# Substitutions at the interface of a nanobody and a plasmid stabilization protein

The starting design is a 121-residue nanobody (VHH) modelled against a bacterial plasmid stabilization system protein. Its CDR2 lies across the target's helices, while CDR3 runs alongside a strand.

Target: MKVIFLKSFLSDIKKVKDKGLKSRIKKLILEIEAAKSLEEITGVKKMRGYSIAYRIRMGDYRLGLYKETDCVELARFLKRNDIYKVFPK

Starting design: QLQLVETGGGLVKPGGSLRLSCVVSGFTSRGYIMAWVRQAPGKELEWVSSIVLVLDLPQYEDSVKGRFTISTDNAKNTLYLQMSSLKPEDTAVYYCARLRMDDIFADDNHWGQGTQVTVSS

The two are predicted to dock like this:
Amino acid sequence: MKVIFLKSFLSDIKKVKDKGLKSRIKKLILEIEAAKSLEEITGVKKMRGYSIAYRIRMGDYRLGLYKETDCVELARFLKRNDIYKVFPK
Amino acid sequence: QLQLVETGGGLVKPGGSLRLSCVVSGFTSRGYIMAWVRQAPGKELEWVSSIVLVLDLPQYEDSVKGRFTISTDNAKNTLYLQMSSLKPEDTAVYYCARLRMDDIFADDNHWGQGTQVTVSS
Repeated sequence: MKVIFLKSFLSDIKKVKDKGLKSRIKKLILEIEAAKSLEEITGVKKMRGYSIAYRIRMGDYRLGLYKETDCVELARFLKRNDIYKVFPK
Repeated sequence: QLQLVETGGGLVKPGGSLRLSCVVSGFTSRGYIMAWVRQAPGKELEWVSSIVLVLDLPQYEDSVKGRFTISTDNAKNTLYLQMSSLKPEDTAVYYCARLRMDDIFADDNHWGQGTQVTVSS
């Protein structure tokens, strides 16, 4: 699937300093790109009450994204306790 | 001032190779996307390849995937595009760009002057 990086997502990952966490984020994005559907991704869940919002679990972190017709928009990457304050909007 | 200078364009036969370079000077785009964007005569700008700098994560347009390789050399503040198996349809002016978001049409993008690539028999 085609991936688009939203400004909020880029801002979130710029704060990540840990090389191991950066590597895990990169691997997840590569997995999303190779997948034909989000349902192939371990830890994916559609957000209740939203038509196109999903999150993917990564340890203590969550990747918030929107599934559009022709792409996946990466919106947020935050800890579980922080992401649902700002995602989805 | 952020400045981007492309070099490495030229005339090459089909199936040939070129390596484009983009030297970045001034305050760099760390935590941003660096991109290669091309424009064929009479055509709109076409995104070719990008790299998400903080992740060292390359991205490719489908038609160049497997033929082109984007990379960076942080010590030299240089972005590269290694082009292989070149086709006549790759003929264009190639621009280096710094993007603040994944959108080549955003108003706050920074652009180089471009370098001509011509693929012809």

All structures and binding effects are computed rather than measured. Numbering is sequential along each chain, not by an antibody scheme, and residues are the binder's unless assigned to the target.

In CDR2, Leu55 rests against target Ile13, Lys22 and Ile25, and Leu57 against target Phe5, Lys26, Ile29 and Leu30. Ile33 of CDR1 meets target Leu10, and Asp102 of CDR3 hydrogen-bonds to the backbone of target Phe5. Each mutant is made from the best design so far, the current lead.

## The lysine-rich helical face

With the starting design as the baseline, Gly31Tyr + Leu55Asn sharply lowers predicted affinity. Gly31 in CDR1 only grazes target Lys14, whereas Leu55 occupies a largely nonpolar patch. The mutant cannot be placed reliably, so its contacts are unknown. Either a polar amide in that patch or a bulky ring replacing glycine could be responsible.

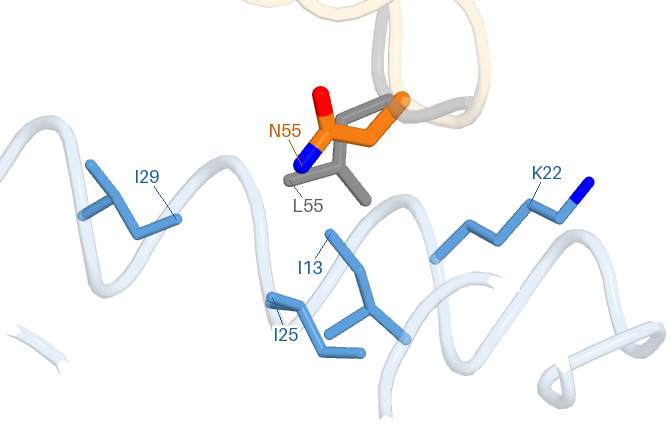
Leu55Asn laid onto the earlier pose, with the old side chain gray, the new one orange, and target Ile13, Lys22, Ile25 and Ile29 blue. Throughout, dashed lines are the polar contacts of just the one model drawn; the text counts only contacts that most of the models share.

Arg30Gly + Arg100Asn is predicted to render the binder more potent than the current lead, and both substitutions are carried forward. Arg100 in CDR3 holds a positive charge near target Lys7, whereas the neutral asparagine merely brushes target Lys7 and Leu10. Position 30 stays in marginal contact with target Lys14. Relief of charge repulsion is a plausible cause, although neither substitution is tested alone.

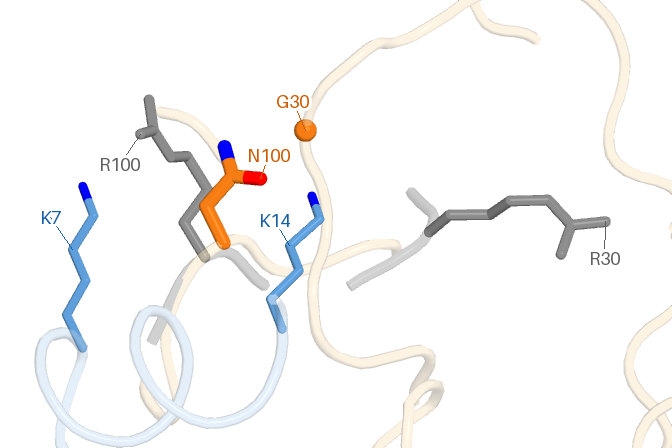
Arg30Gly and Arg100Asn with target Lys7 and Lys14.

With Gly31Ala + Pro58Thr, modelled binding suffers greatly. Gly31 hardly reaches target Lys14, Pro58 has no stable target contact, and the mutant yields no dependable pose. Contacts therefore do not explain the loss, though glycine and proline may maintain the shapes of their loops.

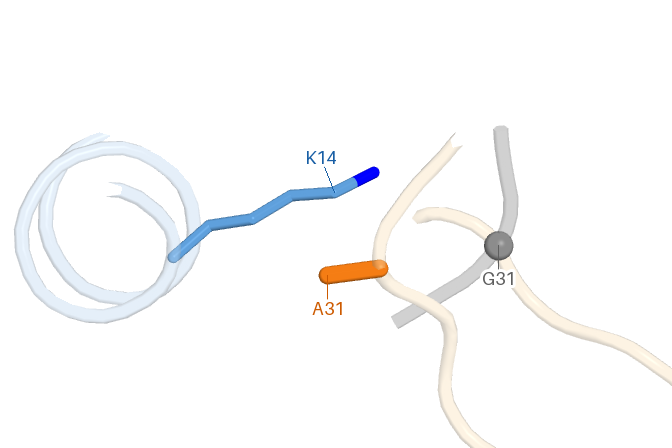
Gly31Ala laid onto the earlier pose, with target Lys14.

Against the current lead, Ser29Thr + Val54Glu raises predicted affinity, and the pair is retained. Val54 in CDR2 touches target Ile13 and Lys22. The glutamate lies against target Ile13 and Lys14 and forms a salt bridge with target Lys22, while position 29 loses its faint contact with target Lys14. An acid suits this basic surface, but the threonine may also contribute.

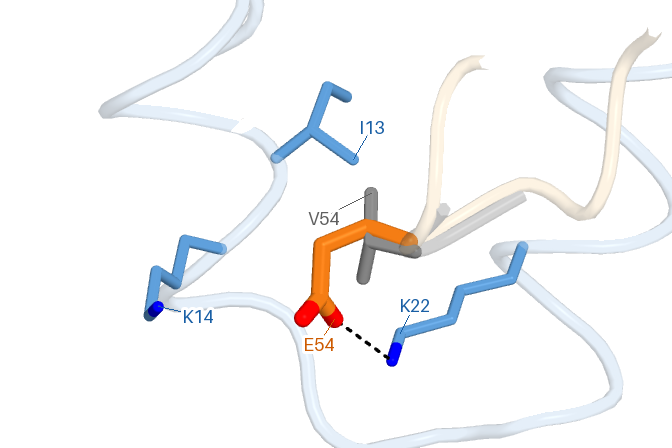
Val54Glu with target Ile13, Lys14 and Lys22.

## The strand edge and its neighbours

Asp102Ser is expected to make the binder far more potent, and this mutant becomes the current lead. In the preceding lead, Asp102 touches target Phe5 and hydrogen-bonds to its backbone. Serine does both, adds a main-chain hydrogen bond to the same residue and contacts target Ile4. Elsewhere, Gln59 gains a bond to the backbone of target Val3, Asn100 settles against target Lys7, and Met101 reaches target Leu6. A small hydroxyl side chain probably lets CDR3 sit closer to the strand.

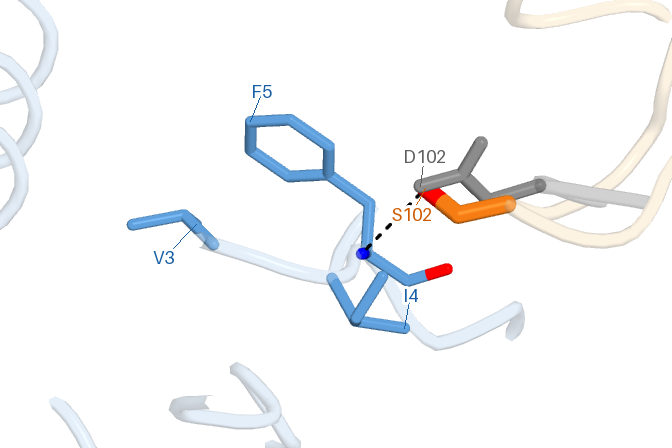
Asp102Ser with target Val3, Ile4 and Phe5.

In the case of Ser102Asn, computed binding suffers severely. Asparagine still touches target Ile4 and Phe5 and bonds to the latter's backbone, but the pairing between the two main chains disappears, and Met101 leaves target Leu6. Because this neutral residue is about as large as aspartate, serine's advantage seems to involve size and not simply lack of charge.

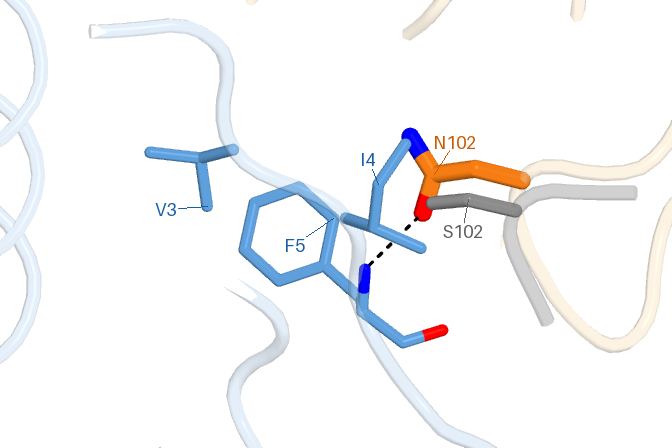
Ser102Asn with target Val3, Ile4 and Phe5.

Relative to the current lead, Glu54Val + Gln59Tyr greatly lowers predicted affinity. Valine exchanges the salt bridge for nonpolar contact with target Ile13 and Lys22. Tyrosine preserves the glutamine's contact with target Phe5 and hydrogen bond to target Glu33, but not its bond to target Val3. Leu57 also parts from target Phe5 and Leu30, suggesting that the pair unsettles CDR2 more widely.

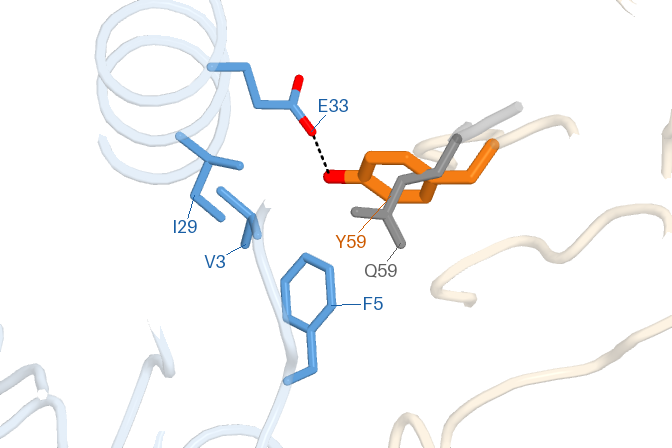
Gln59Tyr with target Val3, Phe5, Ile29 and Glu33.

Ile33Leu + Ser102Gly is predicted to leave the binder much less potent. Leucine meets target Leu10 as isoleucine does, but glycine has no lasting hold on the strand. Val52 gains contact with target Leu10, while Tyr32 withdraws from target Leu10, Ser11 and Lys14. Glycine's flexibility and missing hydroxyl may release CDR3, and the leucine may displace CDR1.

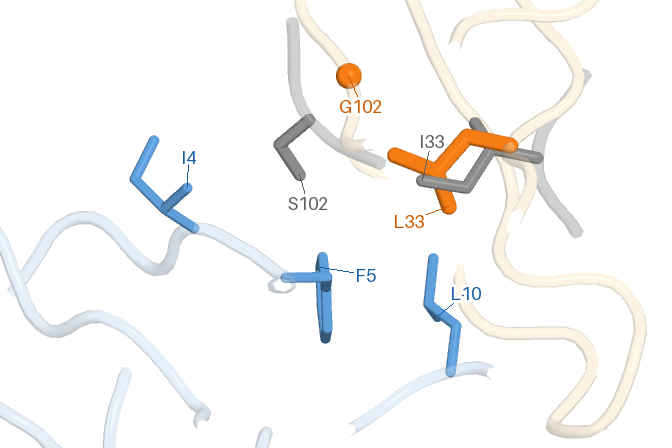
Ile33Leu and Ser102Gly with target Ile4, Phe5 and Leu10.

## The CDR2 footprint and flanking loops

For Glu54Tyr + Met101Leu, modelled binding suffers heavily. Tyrosine spreads over target Ile13, Lys14, Val16 and Lys22 and hydrogen-bonds to the target backbone at Lys14 and Val16, but it cannot form the salt bridge. Leucine keeps methionine's contacts with target Leu6 and Lys7. However, Ser102 loses its main-chain pairing, Asn100 leaves target Lys7, and Tyr32 leaves target Ser11. These losses apparently outweigh the ring's new contacts.

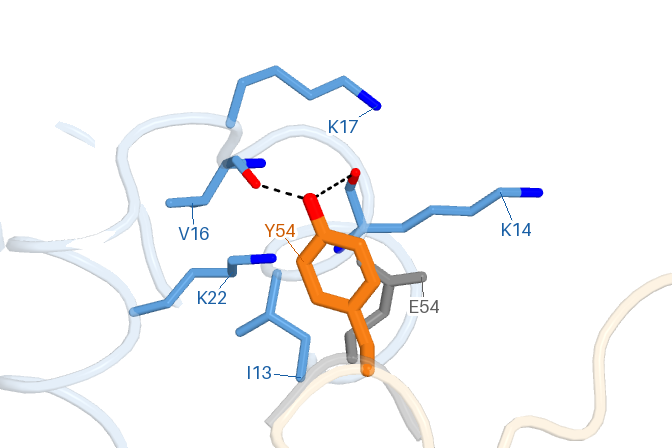
Glu54Tyr with target Ile13, Lys14, Val16, Lys17 and Lys22.

Leu57Tyr keeps predicted affinity near that of the current lead and is not carried forward. The ring covers the same target residues as leucine and also hydrogen-bonds to target Glu33, while Val52 gains contact with target Leu10. Gln59 loses its own bond to target Glu33, so one polar interaction seems to replace another.

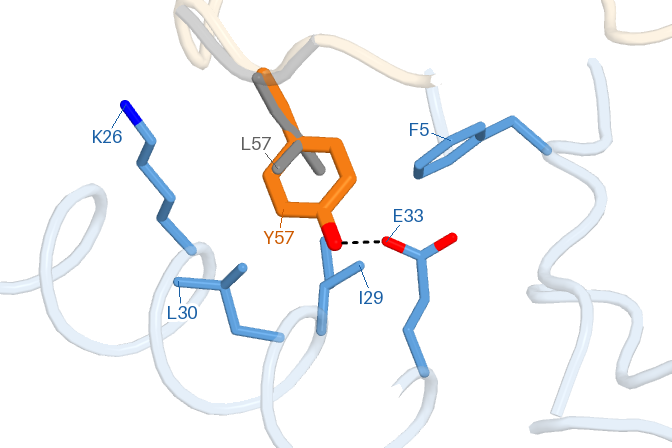
Leu57Tyr with target Phe5, Lys26, Ile29, Leu30 and Glu33.

Leu55Gln + Ser102Met is expected to render the binder far less potent. No trustworthy pose emerges. By inference, glutamine is too polar for leucine's place beside target Ile13 and Ile25, methionine is too large for serine's place on the strand, or both.

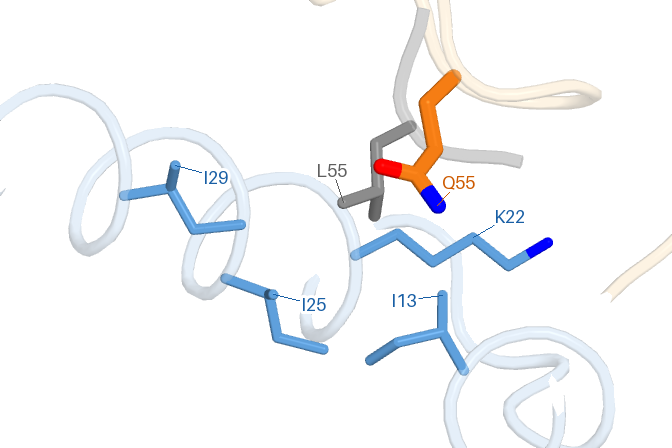
Leu55Gln laid onto the earlier pose, with target Ile13, Lys22, Ile25 and Ile29.

With Leu57Asp, predicted binding suffers drastically, and the binder's position becomes uncertain. Leucine covers the hydrophobic side chains of target Phe5, Ile29 and Leu30. Burying a short, charged group there is probably costly even with target Lys26 nearby, whereas tyrosine's ring can stand in for leucine.

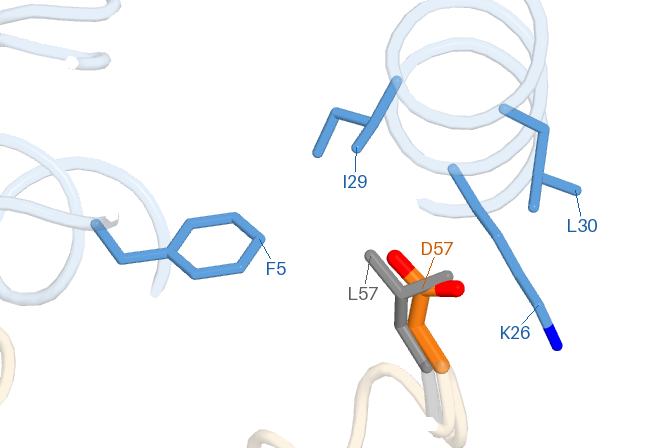
Leu57Asp laid onto the earlier pose, with target Phe5, Lys26, Ile29 and Leu30.

With the current lead as the baseline, Gly30Asp + Leu55Tyr lowers computed affinity. Position 30 still only skims target Lys14. Tyrosine retains leucine's partners and adds a hydrogen bond to the backbone of target Ile13. Although Ile33 gains contact with target Phe5, Leu57 loses it, and Glu54 separates from target Lys14. The larger ring may fit at its neighbours' expense.

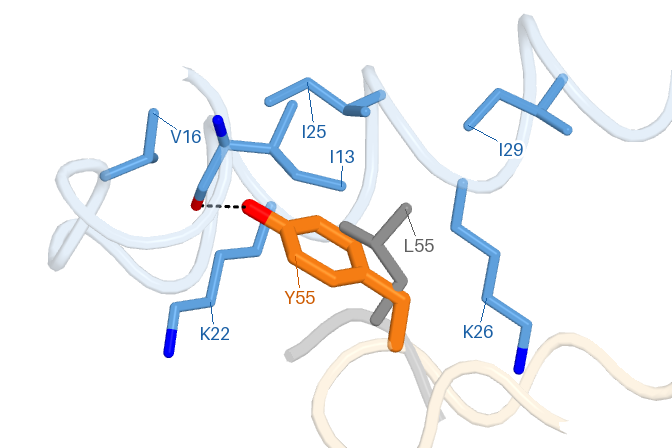
Leu55Tyr with target Ile13, Val16, Lys22, Ile25, Lys26 and Ile29.

Asp56Ser + Ser102Tyr is predicted to make the binder much less potent. Position 56 keeps its backbone hydrogen bond to target Lys26. Tyr102 still touches target Phe5 but lacks serine's hydrogen bonds and its contact with target Ile4. The contacts that Gln59, Asn100 and Met101 gained with Ser102 also vanish, which is consistent with crowding at the strand.

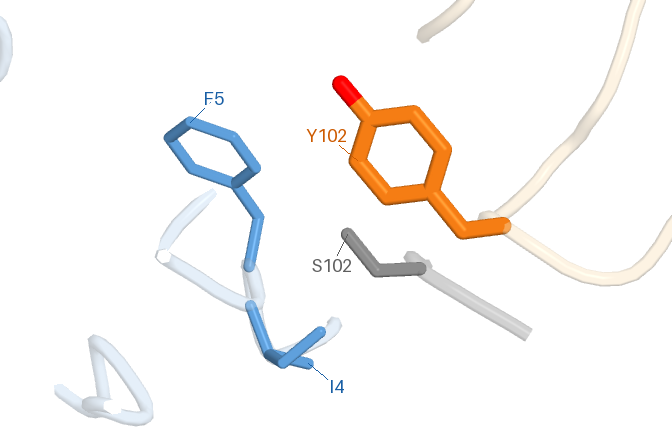
Ser102Tyr with target Ile4 and Phe5.

As for Ile33Arg + Leu55Pro, modelled binding suffers greatly, and no reliable complex is obtained. Both original residues make hydrophobic contacts with the target's helices. Arginine would bring a charge to target Leu10, and proline could distort CDR2 while covering less of target Ile13 and Ile25.

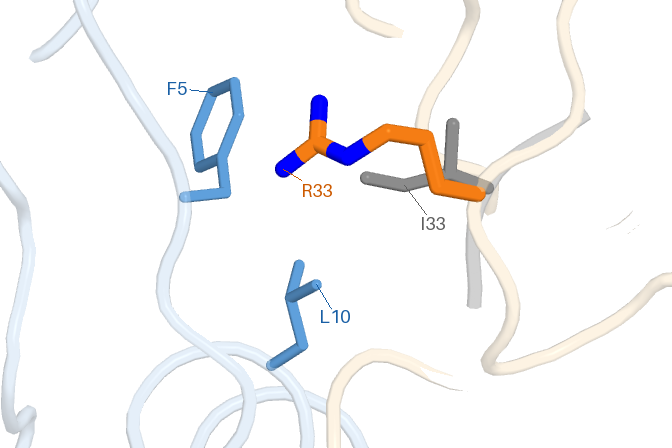
Ile33Arg laid onto the earlier pose, with target Phe5 and Leu10.

Asp56Glu keeps predicted affinity at about baseline and is not adopted. Both acids hydrogen-bond to target Lys26 through their backbone, which probably explains why side-chain length matters little.

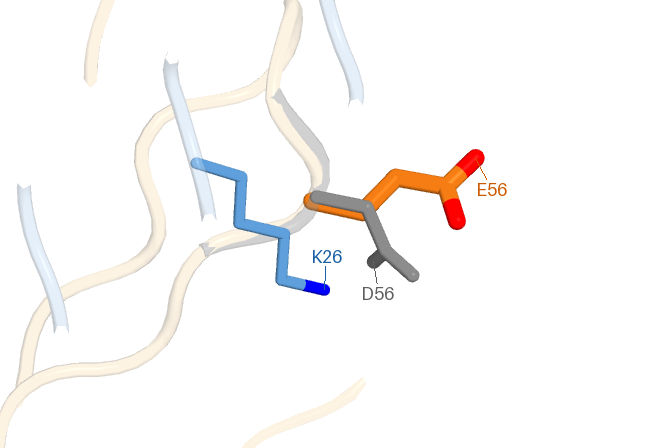
Asp56Glu with target Lys26.

## The interface as a whole

The best design overall carries Ser29Thr + Arg30Gly + Val54Glu + Arg100Asn + Asp102Ser and is predicted to bind far better than the starting design.

Final design: QLQLVETGGGLVKPGGSLRLSCVVSGFTTGGYIMAWVRQAPGKELEWVSSIVLELDLPQYEDSVKGRFTISTDNAKNTLYLQMSSLKPEDTAVYYCARLNMSDIFADDNHWGQGTQVTVSS

Its interface is modelled with confidence and also includes a salt bridge between Asp108 and target Lys7.

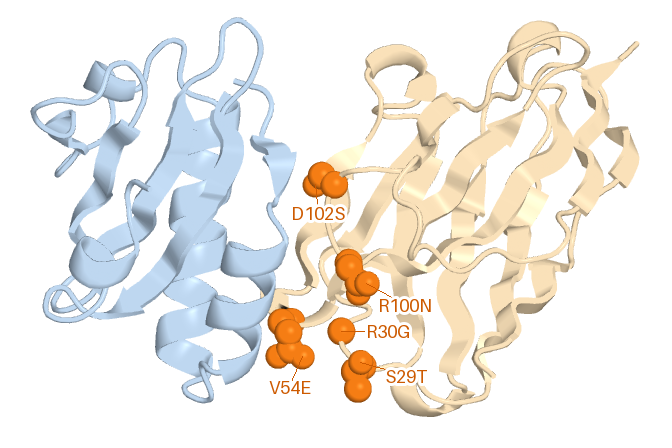
The whole final complex, with the target pale blue, the binder pale orange and the side chains that differ from the start as orange spheres.

On the target's helices, the predictions favor a hydrophobic core: Ile33 against target Leu10, Leu55 against target Ile13 and Ile25, and leucine or tyrosine at position 57, reaching across to target Phe5. Aspartate at 57 is strongly disfavored, as are mutants with an amide or proline at 55, although each of those carries a second substitution. Near the target's lysines, the preferred designs have glutamate at 54 and neutral residues instead of arginine at 30 and 100. Either acid serves at 56.

Along the strand, the predictions favor serine at 102, which allows main-chain pairing with target Phe5. Every larger residue tried there, and glycine too, occurs in a design predicted to be far weaker. On the more limited evidence of paired substitutions, Gly31, Pro58, Gln59 and Met101 are best left unchanged. Added bulk is best avoided wherever it gains local contacts at the cost of the strand pairing or the CDR2 core.